An antibody Fv against UPF0235 protein DMG21_15615

The Fv covered a patch of β-strands, an arginine-rich loop and the N-terminus of UPF0235 protein DMG21_15615, from an Acidobacteriota bacterium. All structures and outcomes here are model predictions, untested by experiment.

Target: MTDFRIEGKNLTFWVTVKPKSSRERLSTSSSGELCLAVHAPPVEGLANQACVRLLAESLGLPKNSIAIVAGRRSRRKLIRISGNACAGALSKLKALAGEGRSNR

Starting design: VH: QVQLVESGGGVVQPGRSLRLSCAASGFTIDDYIMHWVRQAPGKGLEWVALISEEGDFKYYSDSVKGRFTISRDNSKNTLYLQLKSLRPDDTAVYYCVGQLIDRPSNAFDHWGQGTLVTVSS VL: DIQMTQSPSSLSASIGDRVTITCRASRHISTKLNWYQHKPGRAPKLLIYEASKLEAGVPSRFSGSGSGTDFTFTISSLQPEDFATYYCQQGFTILTAFGGGTKVDIK

Binder residues carry H: (heavy chain) or L: (light chain), target residues have no prefix, and numbering is sequential along each chain. Initially the heavy chain lay over Trp14, Val69, Ala70, Leu78 and the stretch from Gly71 to Arg76, while the light chain mainly met the N-terminus. Each mutant was made from and compared with the best design so far, called the working design.

1. H:F57A with H:Y59D, both in CDR-H2, scored far below the starting design and could not be docked reliably. H:Phe57 had rested against Val69 and Leu78, and H:Tyr59 had hydrogen-bonded to Arg5 and Glu7. Losing both rings probably removed too much contact surface, though neither mutation was isolated.

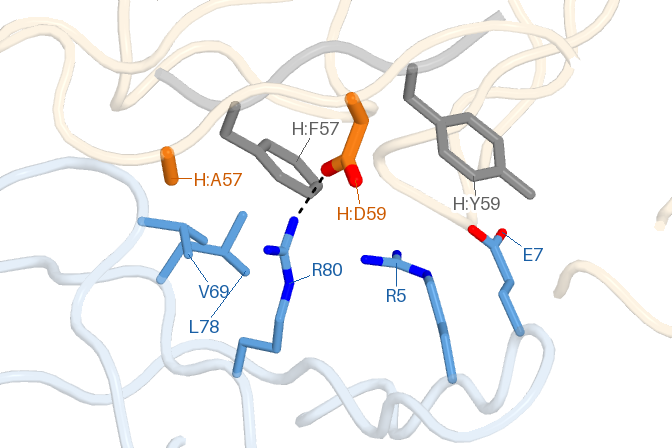
H:F57A and H:Y59D near Arg5, Glu7, Val69 and Leu78, with old side chains gray, new ones orange and target residues blue. Dashes in these pictures mark polar contacts in a single prediction; a bond that most other predictions lack is treated as absent in the text.

2. H:E53Q in CDR-H2 was predicted to diminish binding sharply, leaving the placement uncertain. H:Glu53 had lain against Ala70 and hydrogen-bonded to the Gly71 backbone. Glutamine is similar in size but neutral, suggesting that negative charge mattered beside this basic loop.

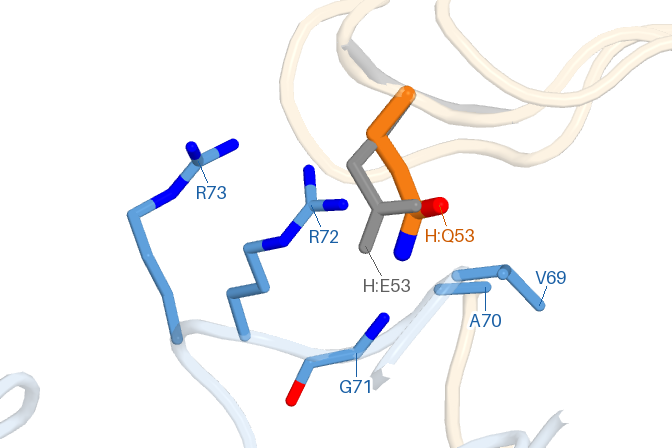
H:E53Q laid onto the earlier pose, by Ala70, Gly71, Arg72 and Arg73.

3. H:E53S also scored far below the working design, with no dependable pose. Serine lacks both the charge and the length with which glutamate had engaged Ala70 and Gly71.

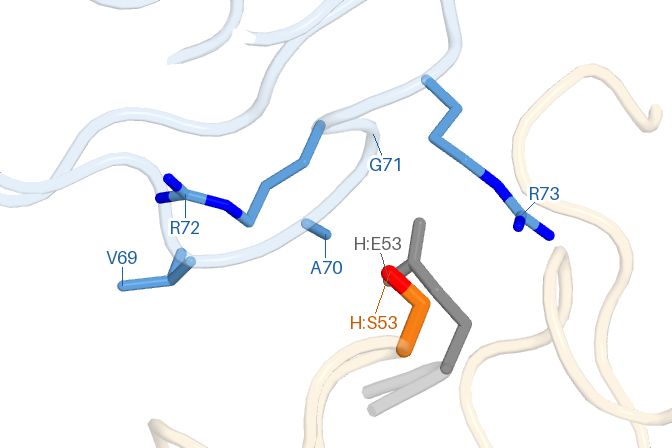
H:E53S beside Ala70, Gly71, Arg72 and Arg73.

4. H:I33T with L:S30L was predicted to diminish binding greatly, and no clear pose emerged. H:Ile33 in CDR-H1 had nestled against Trp14 and Ala70, whereas L:Ser30 in CDR-L1 only grazed Ser31. A smaller, polar residue on that hydrophobic patch seemed the likelier cause.

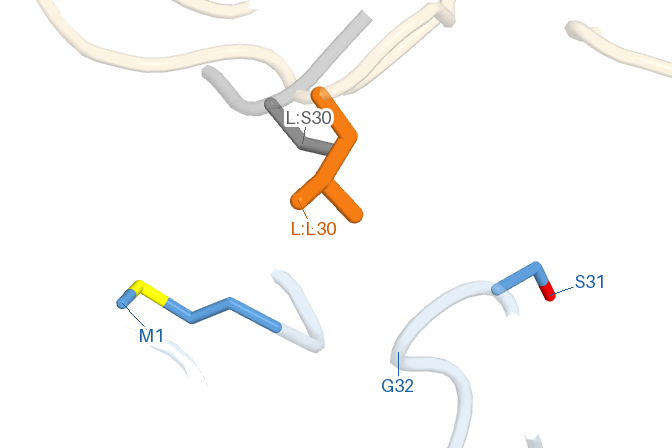
L:S30L near Met1, Ser31 and Gly32.

5. H:P104R in CDR-H3 was predicted to boost binding and entered the working design. Neither proline nor arginine touched the target consistently, so contacts did not explain the gain. Removing proline may have freed the loop's backbone.

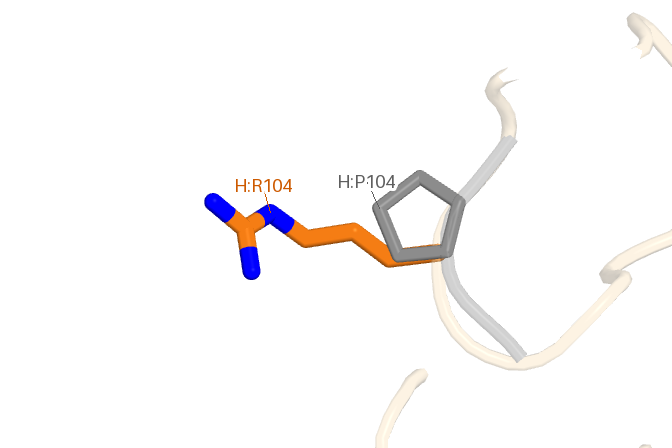
H:P104R, with no target residue close enough to be drawn.

6. H:D56W with L:L95Q scored below the working design. In CDR-H2, tryptophan lay against Arg72 where aspartate had formed a salt bridge. In CDR-L3, glutamine hydrogen-bonded to Arg5 in place of leucine's packing, and L:Ile94 left Leu78. Light-chain salt bridges to Asp3 and Glu33 appeared but apparently did not compensate.

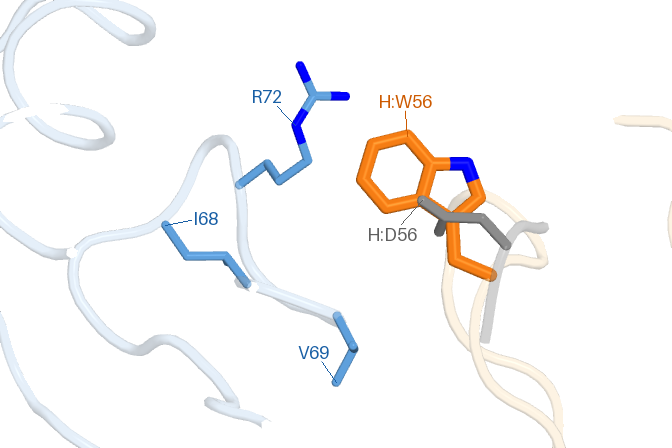
H:D56W beside Ile68, Val69 and Arg72.

7. H:I33V with L:F92L scored far below the working design, and its position on the target was unresolved. H:Ile33 had contacted Trp14 and Ala70, and L:Phe92 in CDR-L3 had covered Met1, Thr2 and Asp3. Both replacements were hydrophobic but smaller, so lost bulk at either site may have been responsible.

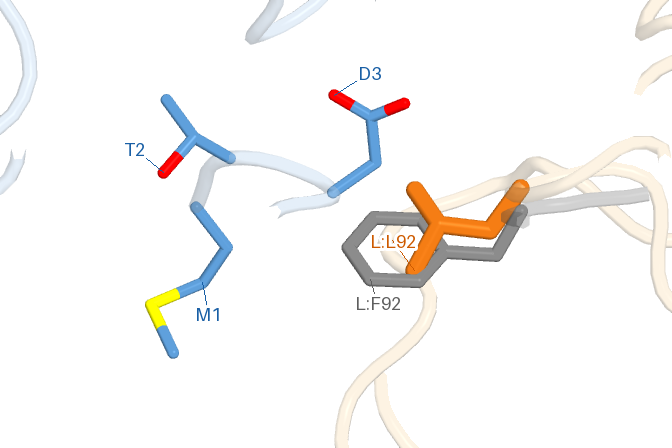
L:F92L laid onto the earlier pose, by Met1, Thr2 and Asp3.

8. H:S52K in CDR-H2 was predicted to diminish binding severely and gave no trustworthy pose. Serine had only brushed Val69 and Ala70. A long, charged lysine probably found little room against these nonpolar residues.

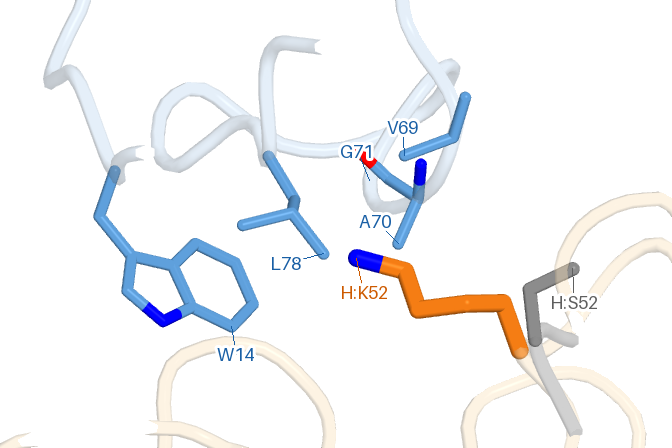
H:S52K laid onto the earlier pose, near Trp14, Val69, Ala70 and Leu78.

9. H:D30S with L:K32T scored above the working design, and both were kept. H:Ser30 in CDR-H1 preserved the backbone hydrogen bond to Arg73, which needed no acidic side chain. L:Thr32 in CDR-L1 lost lysine's faint contact with Ser31. Elsewhere, the H:Arg103 backbone bonded to Arg76 and L:Arg27 paired with Asp3, so the benefit may have been indirect.

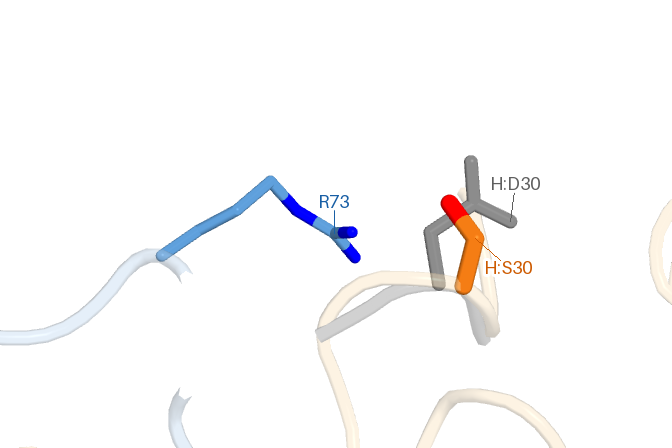
H:D30S next to Arg73.

10. H:S30G with H:Y59L was predicted to boost binding, and this mutant became the working design. Glycine retained the backbone bond to Arg73, while leucine gave up tyrosine's hydrogen bond to Glu7 and hardly reached it. At Arg5, packing by L:Ile94 appeared and a salt bridge from L:Asp1 disappeared. These contacts did not clearly account for the improvement.

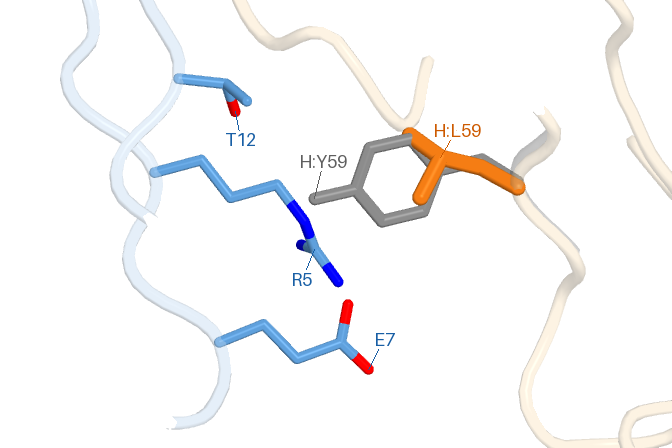
H:Y59L near Arg5, Glu7 and Thr12.

11. H:E53D scored below the working design. Aspartate kept the charge and the Gly71 hydrogen bond but lost contact with Ala70, which H:Ser52 picked up. Contacts with Thr12, Asp3 and Met1 also went. Alongside the glutamine and serine mutants, this suggested that charge mattered most and glutamate's extra methylene improved the fit.

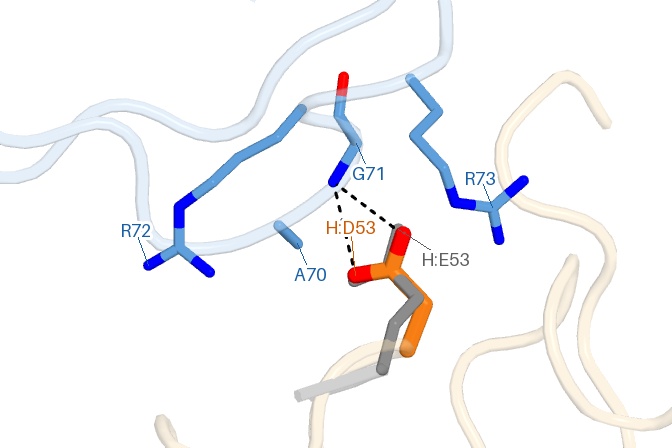
H:E53D beside Ala70, Gly71, Arg72 and Arg73.

12. H:E53D combined with the reversion H:R104P was predicted to diminish binding. Aspartate again held Gly71 without Ala70. Proline removed a salt bridge to Glu33 that H:Arg104 had by then acquired, and the links from H:Glu54 to Arg73 and H:Arg103 to Arg76 vanished. Since H:E53D alone also lost ground, the reversion's share was unclear.

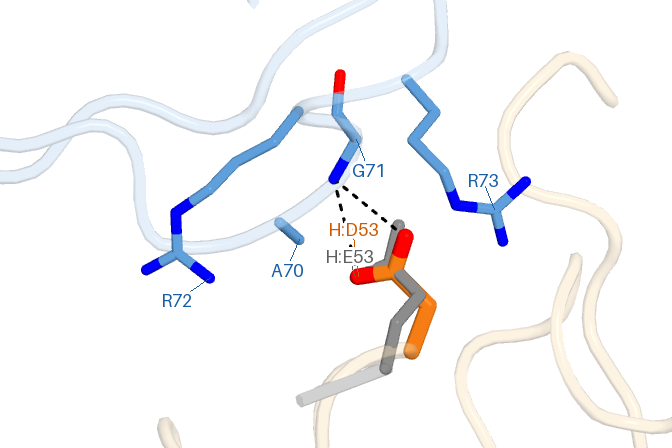
H:E53D in the double mutant, near Ala70, Gly71, Arg72 and Arg73.

13. H:R103I with H:N106D, both in CDR-H3, scored far below the working design. H:Asp106 turned a hydrogen bond with Arg76 into a salt bridge, but the backbone bonds to Arg76 from positions H:103 and H:101 were lost. H:Ile33 also left Trp14 and Ala70. The new charge pair seemingly could not offset a disturbed core.

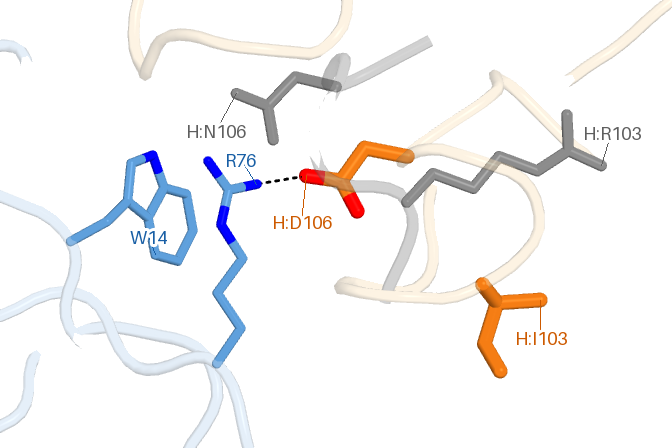
H:R103I and H:N106D near Trp14 and Arg76.

14. H:F57L with L:T93Y was predicted to diminish binding substantially. Leucine kept Val69 and Leu78 but missed Thr12, which the phenyl ring had reached. Tyrosine in CDR-L3 contacted Asp3 as threonine had. H:Asp56 gained Val69 and Arg80, while H:Ile33 lost Trp14, H:Glu54 its bridge to Arg73 and H:Ile101 its bond to Arg76, suggesting that the heavy chain had shifted.

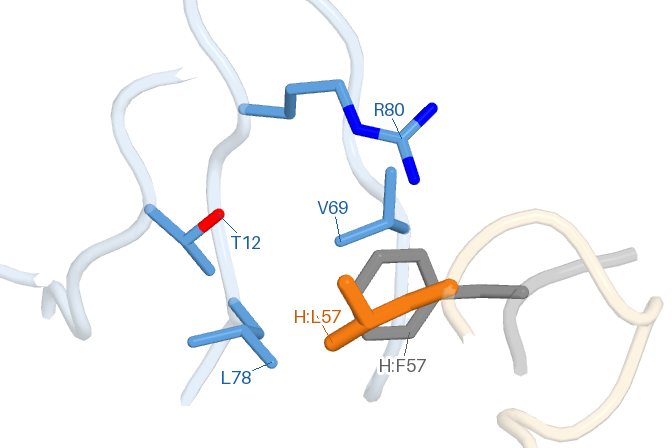
H:F57L among Thr12, Val69, Leu78 and Arg80.

15. H:S52N with the reversion H:L59Y scored below the working design. Asparagine pressed against Val69 and Ala70 and bonded to the Val69 backbone, while tyrosine hydrogen-bonded to Arg5 and Glu7. However, H:Phe57 lost Thr12, L:His28 lost Met1 and L:Ile94 lost Arg5. The added polar bonds may have come at the expense of packing.

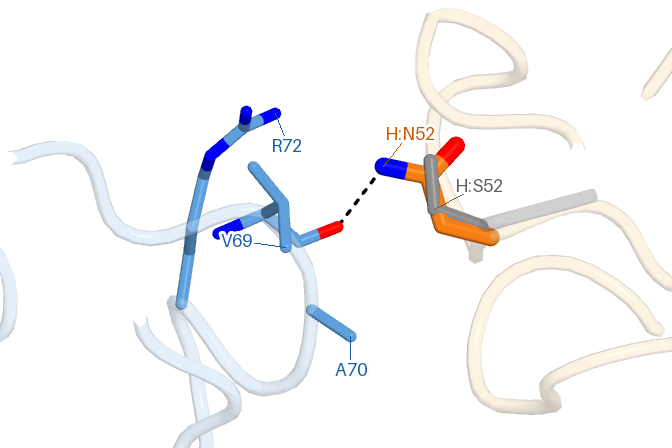
H:S52N beside Val69, Ala70 and Arg72.

16. H:S52T with H:R103K was predicted to diminish binding markedly. Threonine bonded to the Val69 backbone and met Ala70, but H:Ile33 lost Ala70 and Trp14, and H:Gly30 released Arg73. H:Lys103 lacked the arginine's backbone bond to Arg76. Crowding at H:52 would fit all three larger residues tried there, although only lysine was tested alone.

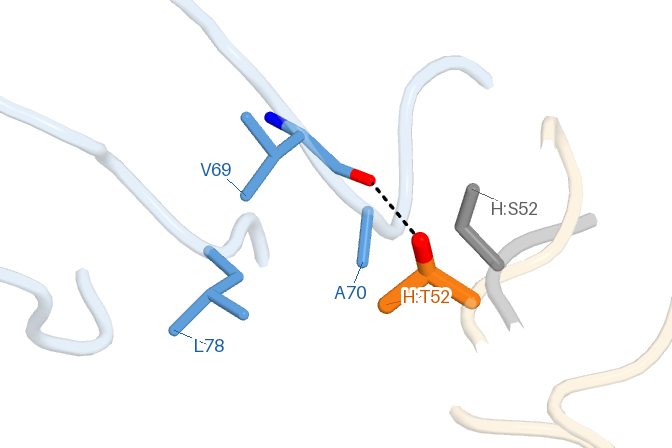
H:S52T near Val69, Ala70 and Leu78.

The best design overall was mutant 10, carrying H:D30G, H:Y59L, H:P104R and L:K32T. It scored far above the start, and its interface was modelled with confidence.

Final design: VH: QVQLVESGGGVVQPGRSLRLSCAASGFTIGDYIMHWVRQAPGKGLEWVALISEEGDFKLYSDSVKGRFTISRDNSKNTLYLQLKSLRPDDTAVYYCVGQLIDRRSNAFDHWGQGTLVTVSS VL: DIQMTQSPSSLSASIGDRVTITCRASRHISTTLNWYQHKPGRAPKLLIYEASKLEAGVPSRFSGSGSGTDFTFTISSLQPEDFATYYCQQGFTILTAFGGGTKVDIK

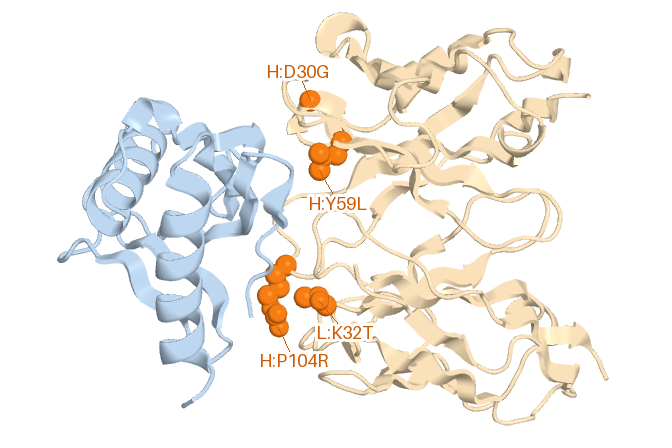
The final complex, with the target pale blue, the binder pale orange and side chains that differ from the start as orange spheres.

The predictions favored a hydrophobic core ringed by polar contacts. H:Ile33 and H:Ile101 covered Trp14, H:Phe57 spanned Thr12, Val69 and Leu78, and L:Phe92 and L:Ile94 extended the packing toward the N-terminus. The basic loop suited acids, most clearly glutamate at H:53, with H:Asp31 and H:Glu54 at Arg73 and H:Asp56 at Arg72. CDR-H3 held Arg76 through H:Asn106 and the backbones of H:Ile101 and H:Arg103, and arginine was preferred to proline at H:104. Position H:30 needed only its backbone, and H:59 did not require tyrosine's hydrogen bonds.

The predictions argued against neutralizing or shortening H:Glu53 and against enlarging H:Ser52. With less certainty, since those mutations came in pairs, they also disfavored shrinking H:Ile33, H:Phe57 or L:Phe92, replacing H:Asp56 or H:Arg103, and adding polar bonds at the cost of packing on Trp14 and Ala70.